Minibinder edits against a Corynebacterium DUF3168 domain-containing protein

The surface that the binder covered on this Corynebacterium DUF3168 domain-containing protein was made of strands, neighbouring loops and a short piece of helix. It was largely nonpolar, with a histidine, an aspartate, threonines and exposed backbone offering polar partners.

Target sequence: MITPIELVQRGLRRVTTAPVVSKVPNPRPPLFVRVDSSTSRALSPVHAQALVIIQVYGLDLEEVLTTVSACRQYLTDRIDADDPLVFGWGEHTLVEFPDPDIPDTRWQLTGQLIYTLT

Starting binder, an 85-residue minibinder: MKILRTKDEDGRPVTFLMFIRTLDLENEELAAVAVKIFIGDKRYRAVIPFYKDKKTGEITYYVENYSDPLPESYIETTKNFVENN

The predicted pose of the binder on its target:
Amino acid sequence: MITPIELVQRGLRRVTTAPVVSKVPNPRPPLFVRVDSSTSRALSPVHAQALVIIQVYGLDLEEVLTTVSACRQYLTDRIDADDPLVFGWGEHTLVEFPDPDIPDTRWQLTGQLIYTLT
Amino acid sequence: MKILRTKDEDGRPVTFLMFIRTLDLENEELAAVAVKIFIGDKRYRAVIPFYKDKKTGEITYYVENYSDPLPESYIETTKNFVENN
Repeated sequence: MITPIELVQRGLRRVTTAPVVSKVPNPRPPLFVRVDSSTSRALSPVHAQALVIIQVYGLDLEEVLTTVSACRQYLTDRIDADDPLVFGWGEHTLVEFPDPDIPDTRWQLTGQLIYTLT
Repeated sequence: MKILRTKDEDGRPVTFLMFIRTLDLENEELAAVAVKIFIGDKRYRAVIPFYKDKKTGEITYYVENYSDPLPESYIETTKNFVENN
């Protein structure tokens, strides 16, 4: 069984050289992508949906915006063709999501992943 | 994963990628198909649960589209593939 986090992570690694992780690394890289998901819900015996949260962290705003834009474009335009297990991506939001306790710029992309159950 | 490479009515190559799960229910056989269809630059994505009545052999289905709607000929091709495989 492959999880929605793993499906998104393997896809995003195709469009960025930044680390793509599920937990904030220690020490923090200067640019990285964190992928998280909420509860997956089966829609049928063969497919499901999950809310996926993608956070891009970095010290350089231009790098963060370039990275999140690449992730957005990949999810919207390419992932359903590139990955046989992915049916689609429905974007909900793209927003700057700062944490005042860290120096990093942080942008958050959220949406629904529709994927095949195996 | 099942792959069918065929041609449409105009002779253009069409590829069907299908994930199929079958369940033996009390009064029906279910074959649920997640299908992605590639033709030129166009892509179709749908889930089609096919229910076959055990007594009559009648097949009913619903098409849940995740793209532009599947042309009827592609639905029929998918149905025929499931029936023969």

Every structure and every effect on binding described here was computed, and none was measured. Each design was made from the reference, meaning the best design up to that point, and compared with it. All edits were in the binder.

R45V replaced Arg45 on the binder's fourth strand. The arginine lay against target Asp80 and Phe87, with a salt bridge to the aspartate and a hydrogen bond to the phenylalanine's backbone. Grafting R45V onto the reference loosened its predicted grip on the target, and the edit was dropped. The variant could not be placed reliably, so its contacts were unknown. Valine can make neither of the polar interactions, which may have contributed.

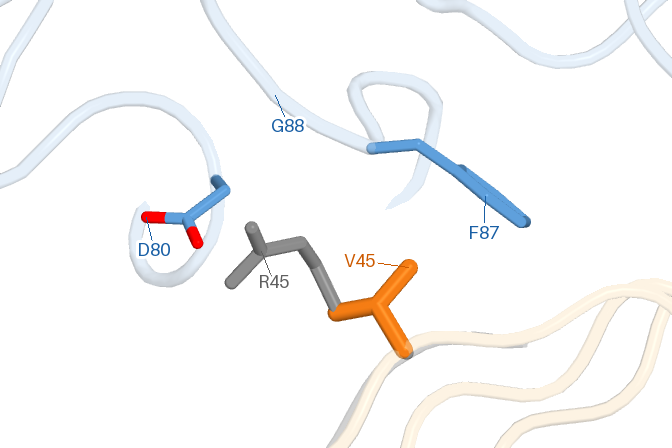
R45V is shown with target Asp80, Phe87 and Gly88, with the old side chain in gray, the new one in orange and target residues in blue. Each close-up shows one of several predicted models, with close polar atoms joined by dashes; some don't hold up in repeat predictions, and the text doesn't count them.

R45T put a small polar residue in place of the same arginine, beside target Asp80 and Phe87. This variant was predicted to destabilize binding and was not kept. Thr45 still touched target Phe87, but the salt bridge and backbone hydrogen bond were gone, and binder Tyr66 lost its own contact with Phe87. Threonine was probably too short for its hydroxyl to reach the arginine's partners.

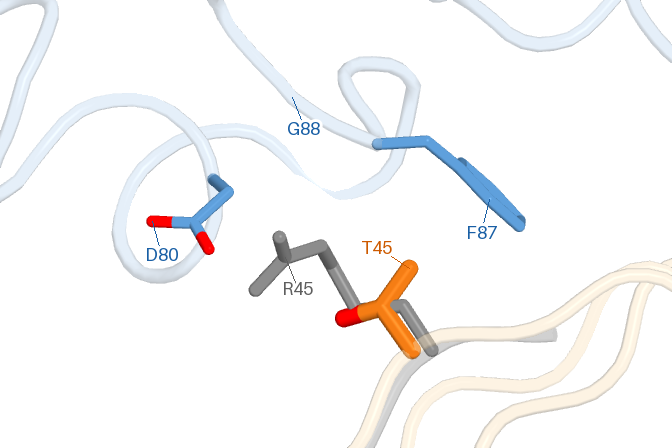
R45T is shown with target Asp80, Phe87 and Gly88.

R45A+P49L trimmed that arginine, the partner of target Asp80 and Phe87, to alanine and also replaced Pro49, which sat further along the binder strand without lasting target contact. As a result of the pair, predicted affinity increased, and this design became the reference. Ala45 touched only target Phe87, and Leu49 made no consistent contact. Binder Val47 gained contact with target Val46, while binder Lys36 came away from Phe87. Leucine may have steadied the strand by supplying the backbone NH that proline lacks, or alanine may have fitted better than the branched valine and threonine. Neither edit was tested alone, so the credit could not be assigned.

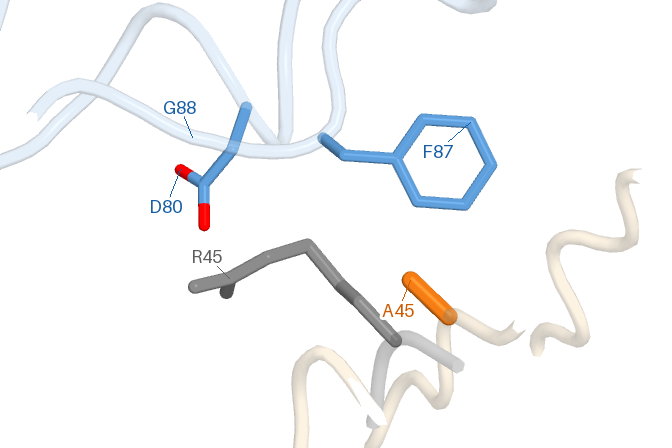
R45A is shown with target Asp80, Phe87 and Gly88.

A32V enlarged Ala32 on the binder's third strand, whose methyl group rested on target Pro45 and Val46. Modelling of A32V gave severely impaired binding, so alanine stayed. Val32 touched the same residues, but the surroundings shifted: binder Leu23 lost target Pro45, binder Arg21 reached target Val46, and binder Leu17 reached target Pro84. The likely explanation was a close fit against the target loop, where extra methyl groups forced the binder to sit differently.

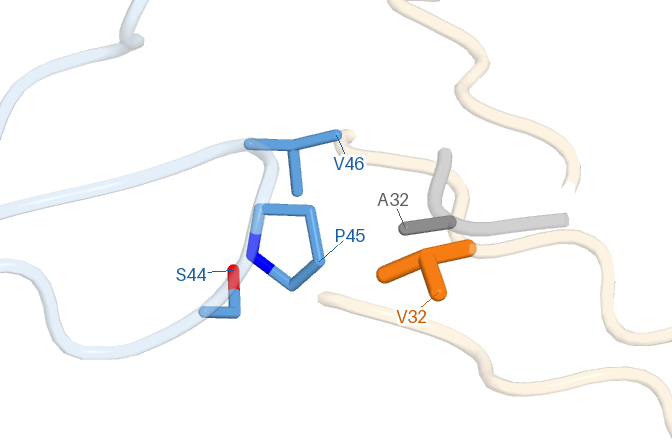
A32V is shown with target Ser44, Pro45 and Val46.

F19Y added a hydroxyl to Phe19 on the binder's second strand, a ring that covered target Leu85, Thr116 and Thr118. Predicted binding after F19Y was better than that of the reference, and the edit was carried forward. Tyr19 covered the same residues and showed no new hydrogen bond, so the contacts did not explain the gain. A ring with a polar tip may simply have suited a patch that mixes leucine with threonines.

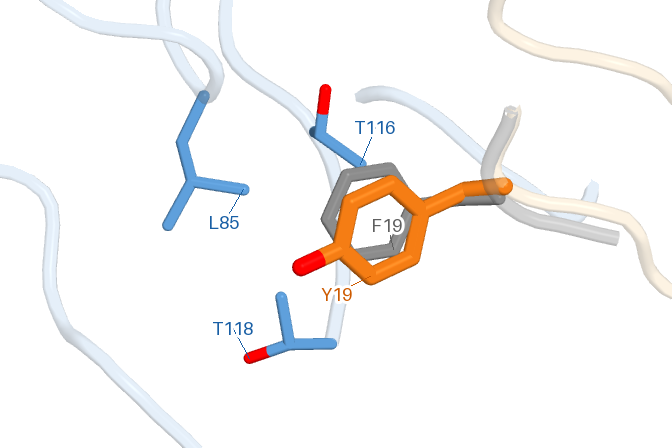
F19Y is shown with target Leu85, Thr116 and Thr118.

R43Y+Y66K changed a fourth-strand residue and a loop residue of the binder. Arg43 touched target Asp80 and Ala81 and formed a salt bridge with the aspartate, while Tyr66 lay against target His47, Phe87 and Ile114 and hydrogen-bonded to the histidine. Grafting both edits onto the reference weakened its modelled hold, and neither was kept. Tyr43 retained its neighbours but traded the salt bridge for a hydrogen bond. Lys66 still bonded to His47 and touched Phe87, yet no longer packed against His47 or Ile114. The lost charge pair, the lost ring surface or both could have been responsible.

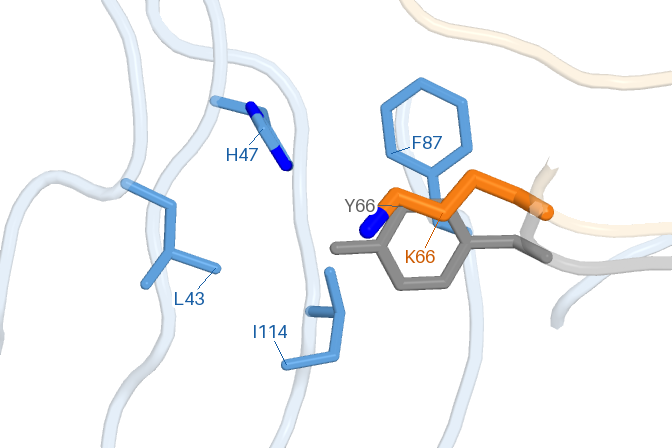
Y66K is shown with target Leu43, His47, Phe87 and Ile114.

R21K exchanged one long, positive side chain for another on the binder's second strand, where Arg21 leaned on target Pro45. The computed verdict was neutral for binding, and the reference kept its arginine. Lys21 leaned on the same proline, suggesting that a flexible chain of methylene groups was enough there.

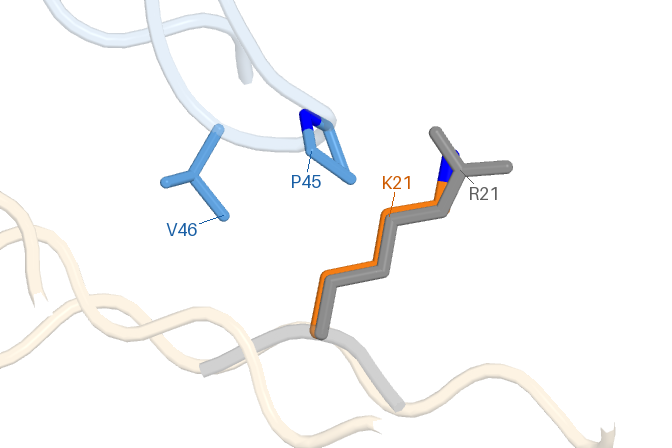
R21K is shown with target Pro45 and Val46.

K36R altered Lys36 on the binder's third strand, which hydrogen-bonded to the backbone of target Asp80, Asp83 and Val86 and touched Pro84. As a result of K36R, computed affinity increased, and the design became the reference. Arg36 kept the bond to Val86 and exchanged the others for bonds to the target's Pro84 backbone and to Thr116. It also lay along target Leu85 and Phe87. With the charge unchanged, the gain probably came from arginine's longer reach and flat guanidinium group, which could link the target loop to the adjacent strand.

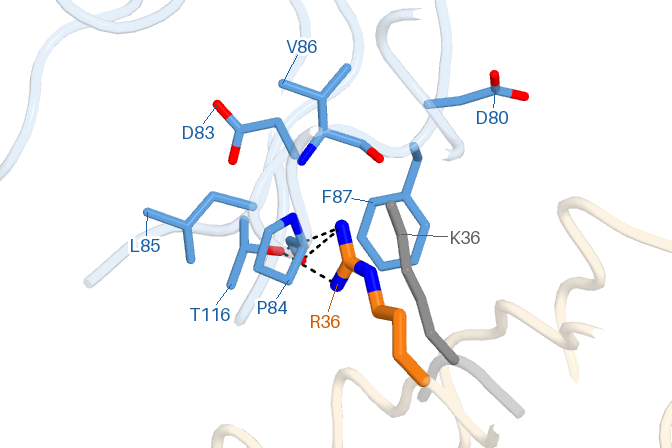
K36R is shown with target Asp80, Asp83, Pro84, Leu85, Val86, Phe87 and Thr116.

R21K was then made in the reference carrying Arg36, where binder Arg21 still rested on target Pro45. The model gave essentially unaltered binding, and the edit was not adopted. Lysine again preserved the proline contact, so the two residues appeared interchangeable in either background.

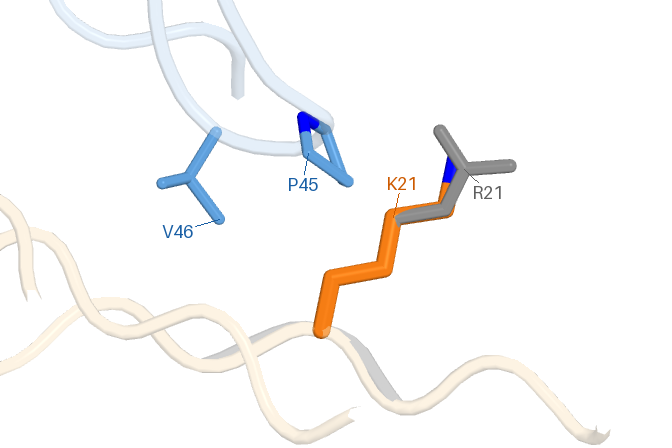
R21K is shown beside target Pro45 and Val46.

A45W placed a large indole ring on the binder's fourth strand, where Ala45 touched only target Phe87. Predicted binding after A45W was far worse than that of the reference, which stayed as it was. Trp45 contacted target Asp80 as well as Phe87, so lost contacts did not account for the drop. The ring may have crowded the interface, or shielded the aspartate from water without offering it an opposite charge.

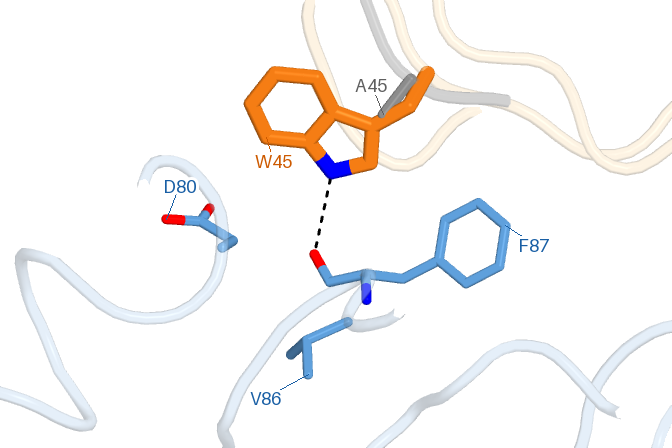
A45W is shown with target Asp80, Val86 and Phe87.

R21Y put an aromatic ring in place of binder Arg21, next to target Pro45. Grafting R21Y onto the reference loosened its expected grip, and arginine was retained. Tyr21 touched the proline, but binder Leu23 no longer did. The rigid ring plausibly displaced that neighbour, whereas the flexible arginine and lysine could share the proline with it.

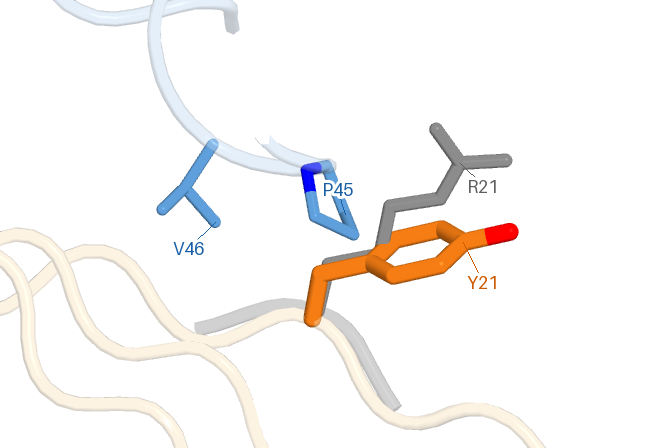
R21Y is shown with target Pro45 and Val46.

V35F+V47Y made two binder valines aromatic. Val35, on the third strand, only grazed target Phe87, whereas Val47, on the fourth, nestled against target Val46, His47 and Phe87. The variant was predicted to be strongly destabilizing for binding and was discarded. No dependable bound arrangement emerged from which to read contacts. Tyrosine may have been too large for the space Val47 filled, but the phenylalanine could also have disturbed the binder's own fold.

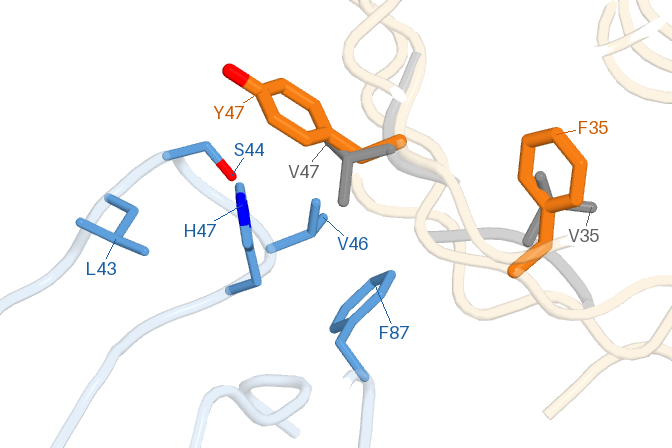
V35F+V47Y is shown with target Leu43, Ser44, Val46, His47 and Phe87.

A34I added bulk on the binder's third strand, where Ala34 met target Val46 and Phe87. As a result of A34I, predicted affinity fell sharply, and the edit was dropped. Ile34 kept those contacts and reached target Thr116. Binder Tyr19, however, left target Leu85, Thr116 and Thr118 for Val46, while binder Arg21 picked up target Val46 and a hydrogen bond to the Pro45 backbone. Isoleucine seemed to have pushed the tyrosine off its patch, a loss the new contacts did not repay.

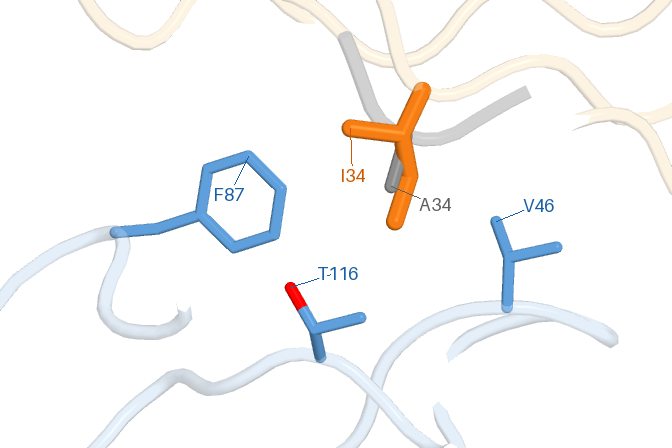
A34I is shown with target Val46, Phe87 and Thr116.

I20V shortened Ile20 on the binder's second strand, a residue with only a glancing contact to target Val46. Modelled binding was about the same, and the reference was unchanged. Val20 was just as peripheral. Both residues suit a strand, and the missing carbon probably played little part in the interface.

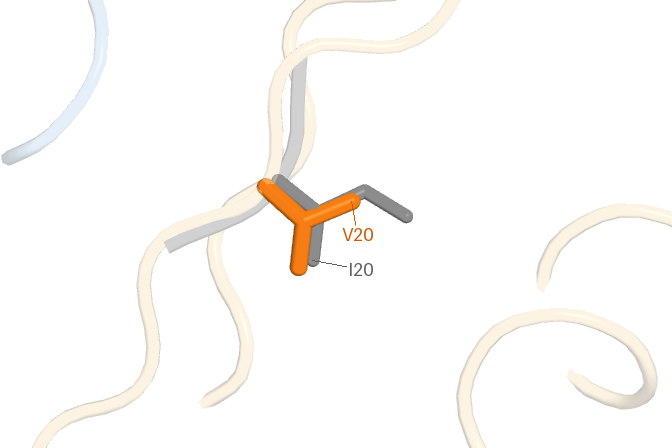
I20V is shown with no target residue near enough to be drawn.

A32M gave the binder a long, flexible side chain where Ala32 met target Pro45 and Val46. Computed binding after A32M was far worse than that of the reference, so alanine remained. The binder's position on the target was too uncertain to describe. Since branched valine and unbranched methionine both fared badly, size was a likelier problem than shape.

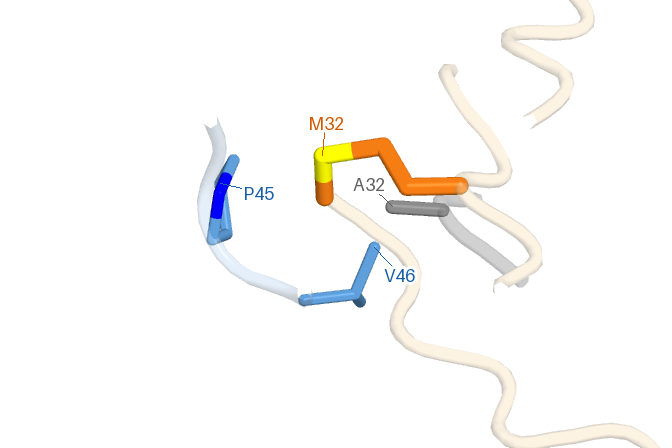
A32M is shown with target Pro45 and Val46.

Y19I+A46W removed the binder's second-strand ring from target Leu85, Thr116 and Thr118 and enlarged its fourth-strand Ala46, which only brushed target Phe87. The model gave greatly impaired binding, and neither edit was kept. Ile19 reached only Thr116, and Trp46 still hardly met Phe87. Binder Arg36 lost its contact with target Leu85 and its hydrogen bond to Thr116, and binder Val47 lost target Val46. Isoleucine probably covered too little of the patch, although an indirect effect of the tryptophan could not be excluded.

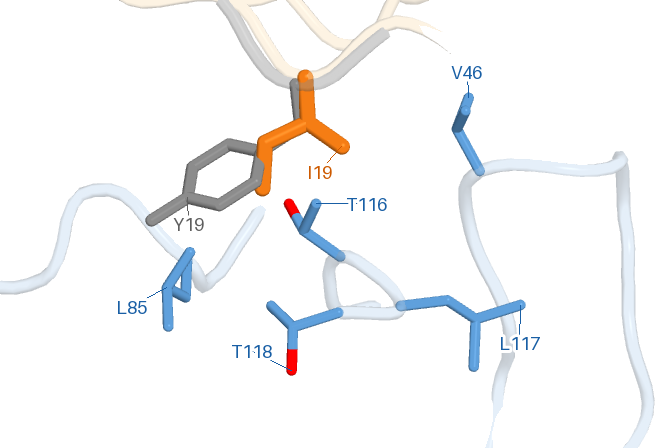
Y19I is shown with target Val46, Leu85, Thr116, Leu117 and Thr118.

The best design overall was F19Y+K36R+R45A+P49L. It was predicted to bind far better than the starting binder, and its interface was modelled with confidence.

Final sequence: MKILRTKDEDGRPVTFLMYIRTLDLENEELAAVAVRIFIGDKRYAAVILFYKDKKTGEITYYVENYSDPLPESYIETTKNFVENN

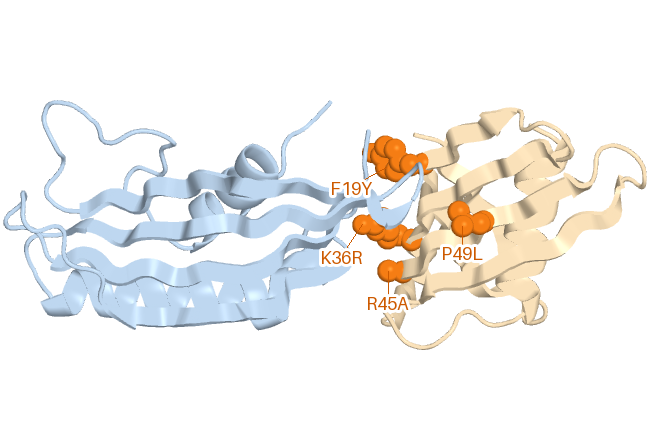
The whole final complex is shown with the target in pale blue, the binder in pale orange and the side chains that differ from the start as orange spheres.

The predictions favored a binder whose strands lay close against target Pro45, Val46 and Phe87, with alanine at binder positions 32 and 34 and a compact valine at 47. Alanine at binder position 45 was favored in combination with leucine at 49. Around this flat centre, they favored an aromatic ring at 19, preferably tyrosine, over target Leu85, Thr116 and Thr118, and arginine at 36 to bond with the target's loop backbone and Thr116. Either arginine or lysine served at 21, sharing target Pro45 with binder Leu23. Binder Arg43 paired with target Asp80, and binder Tyr66 with target His47, Phe87 and Ile114, though these two, like Val47, were changed only in paired edits.

The main thing the predictions disfavored was extra bulk at the centre: larger residues at binder positions 32 and 34, tryptophan at 45, and aromatics at 35 and 47 together. Valine or threonine in place of Arg45, and tyrosine at 21, carried smaller predicted penalties. On this surface the models preferred small side chains where the fit was close, with long or aromatic ones around them.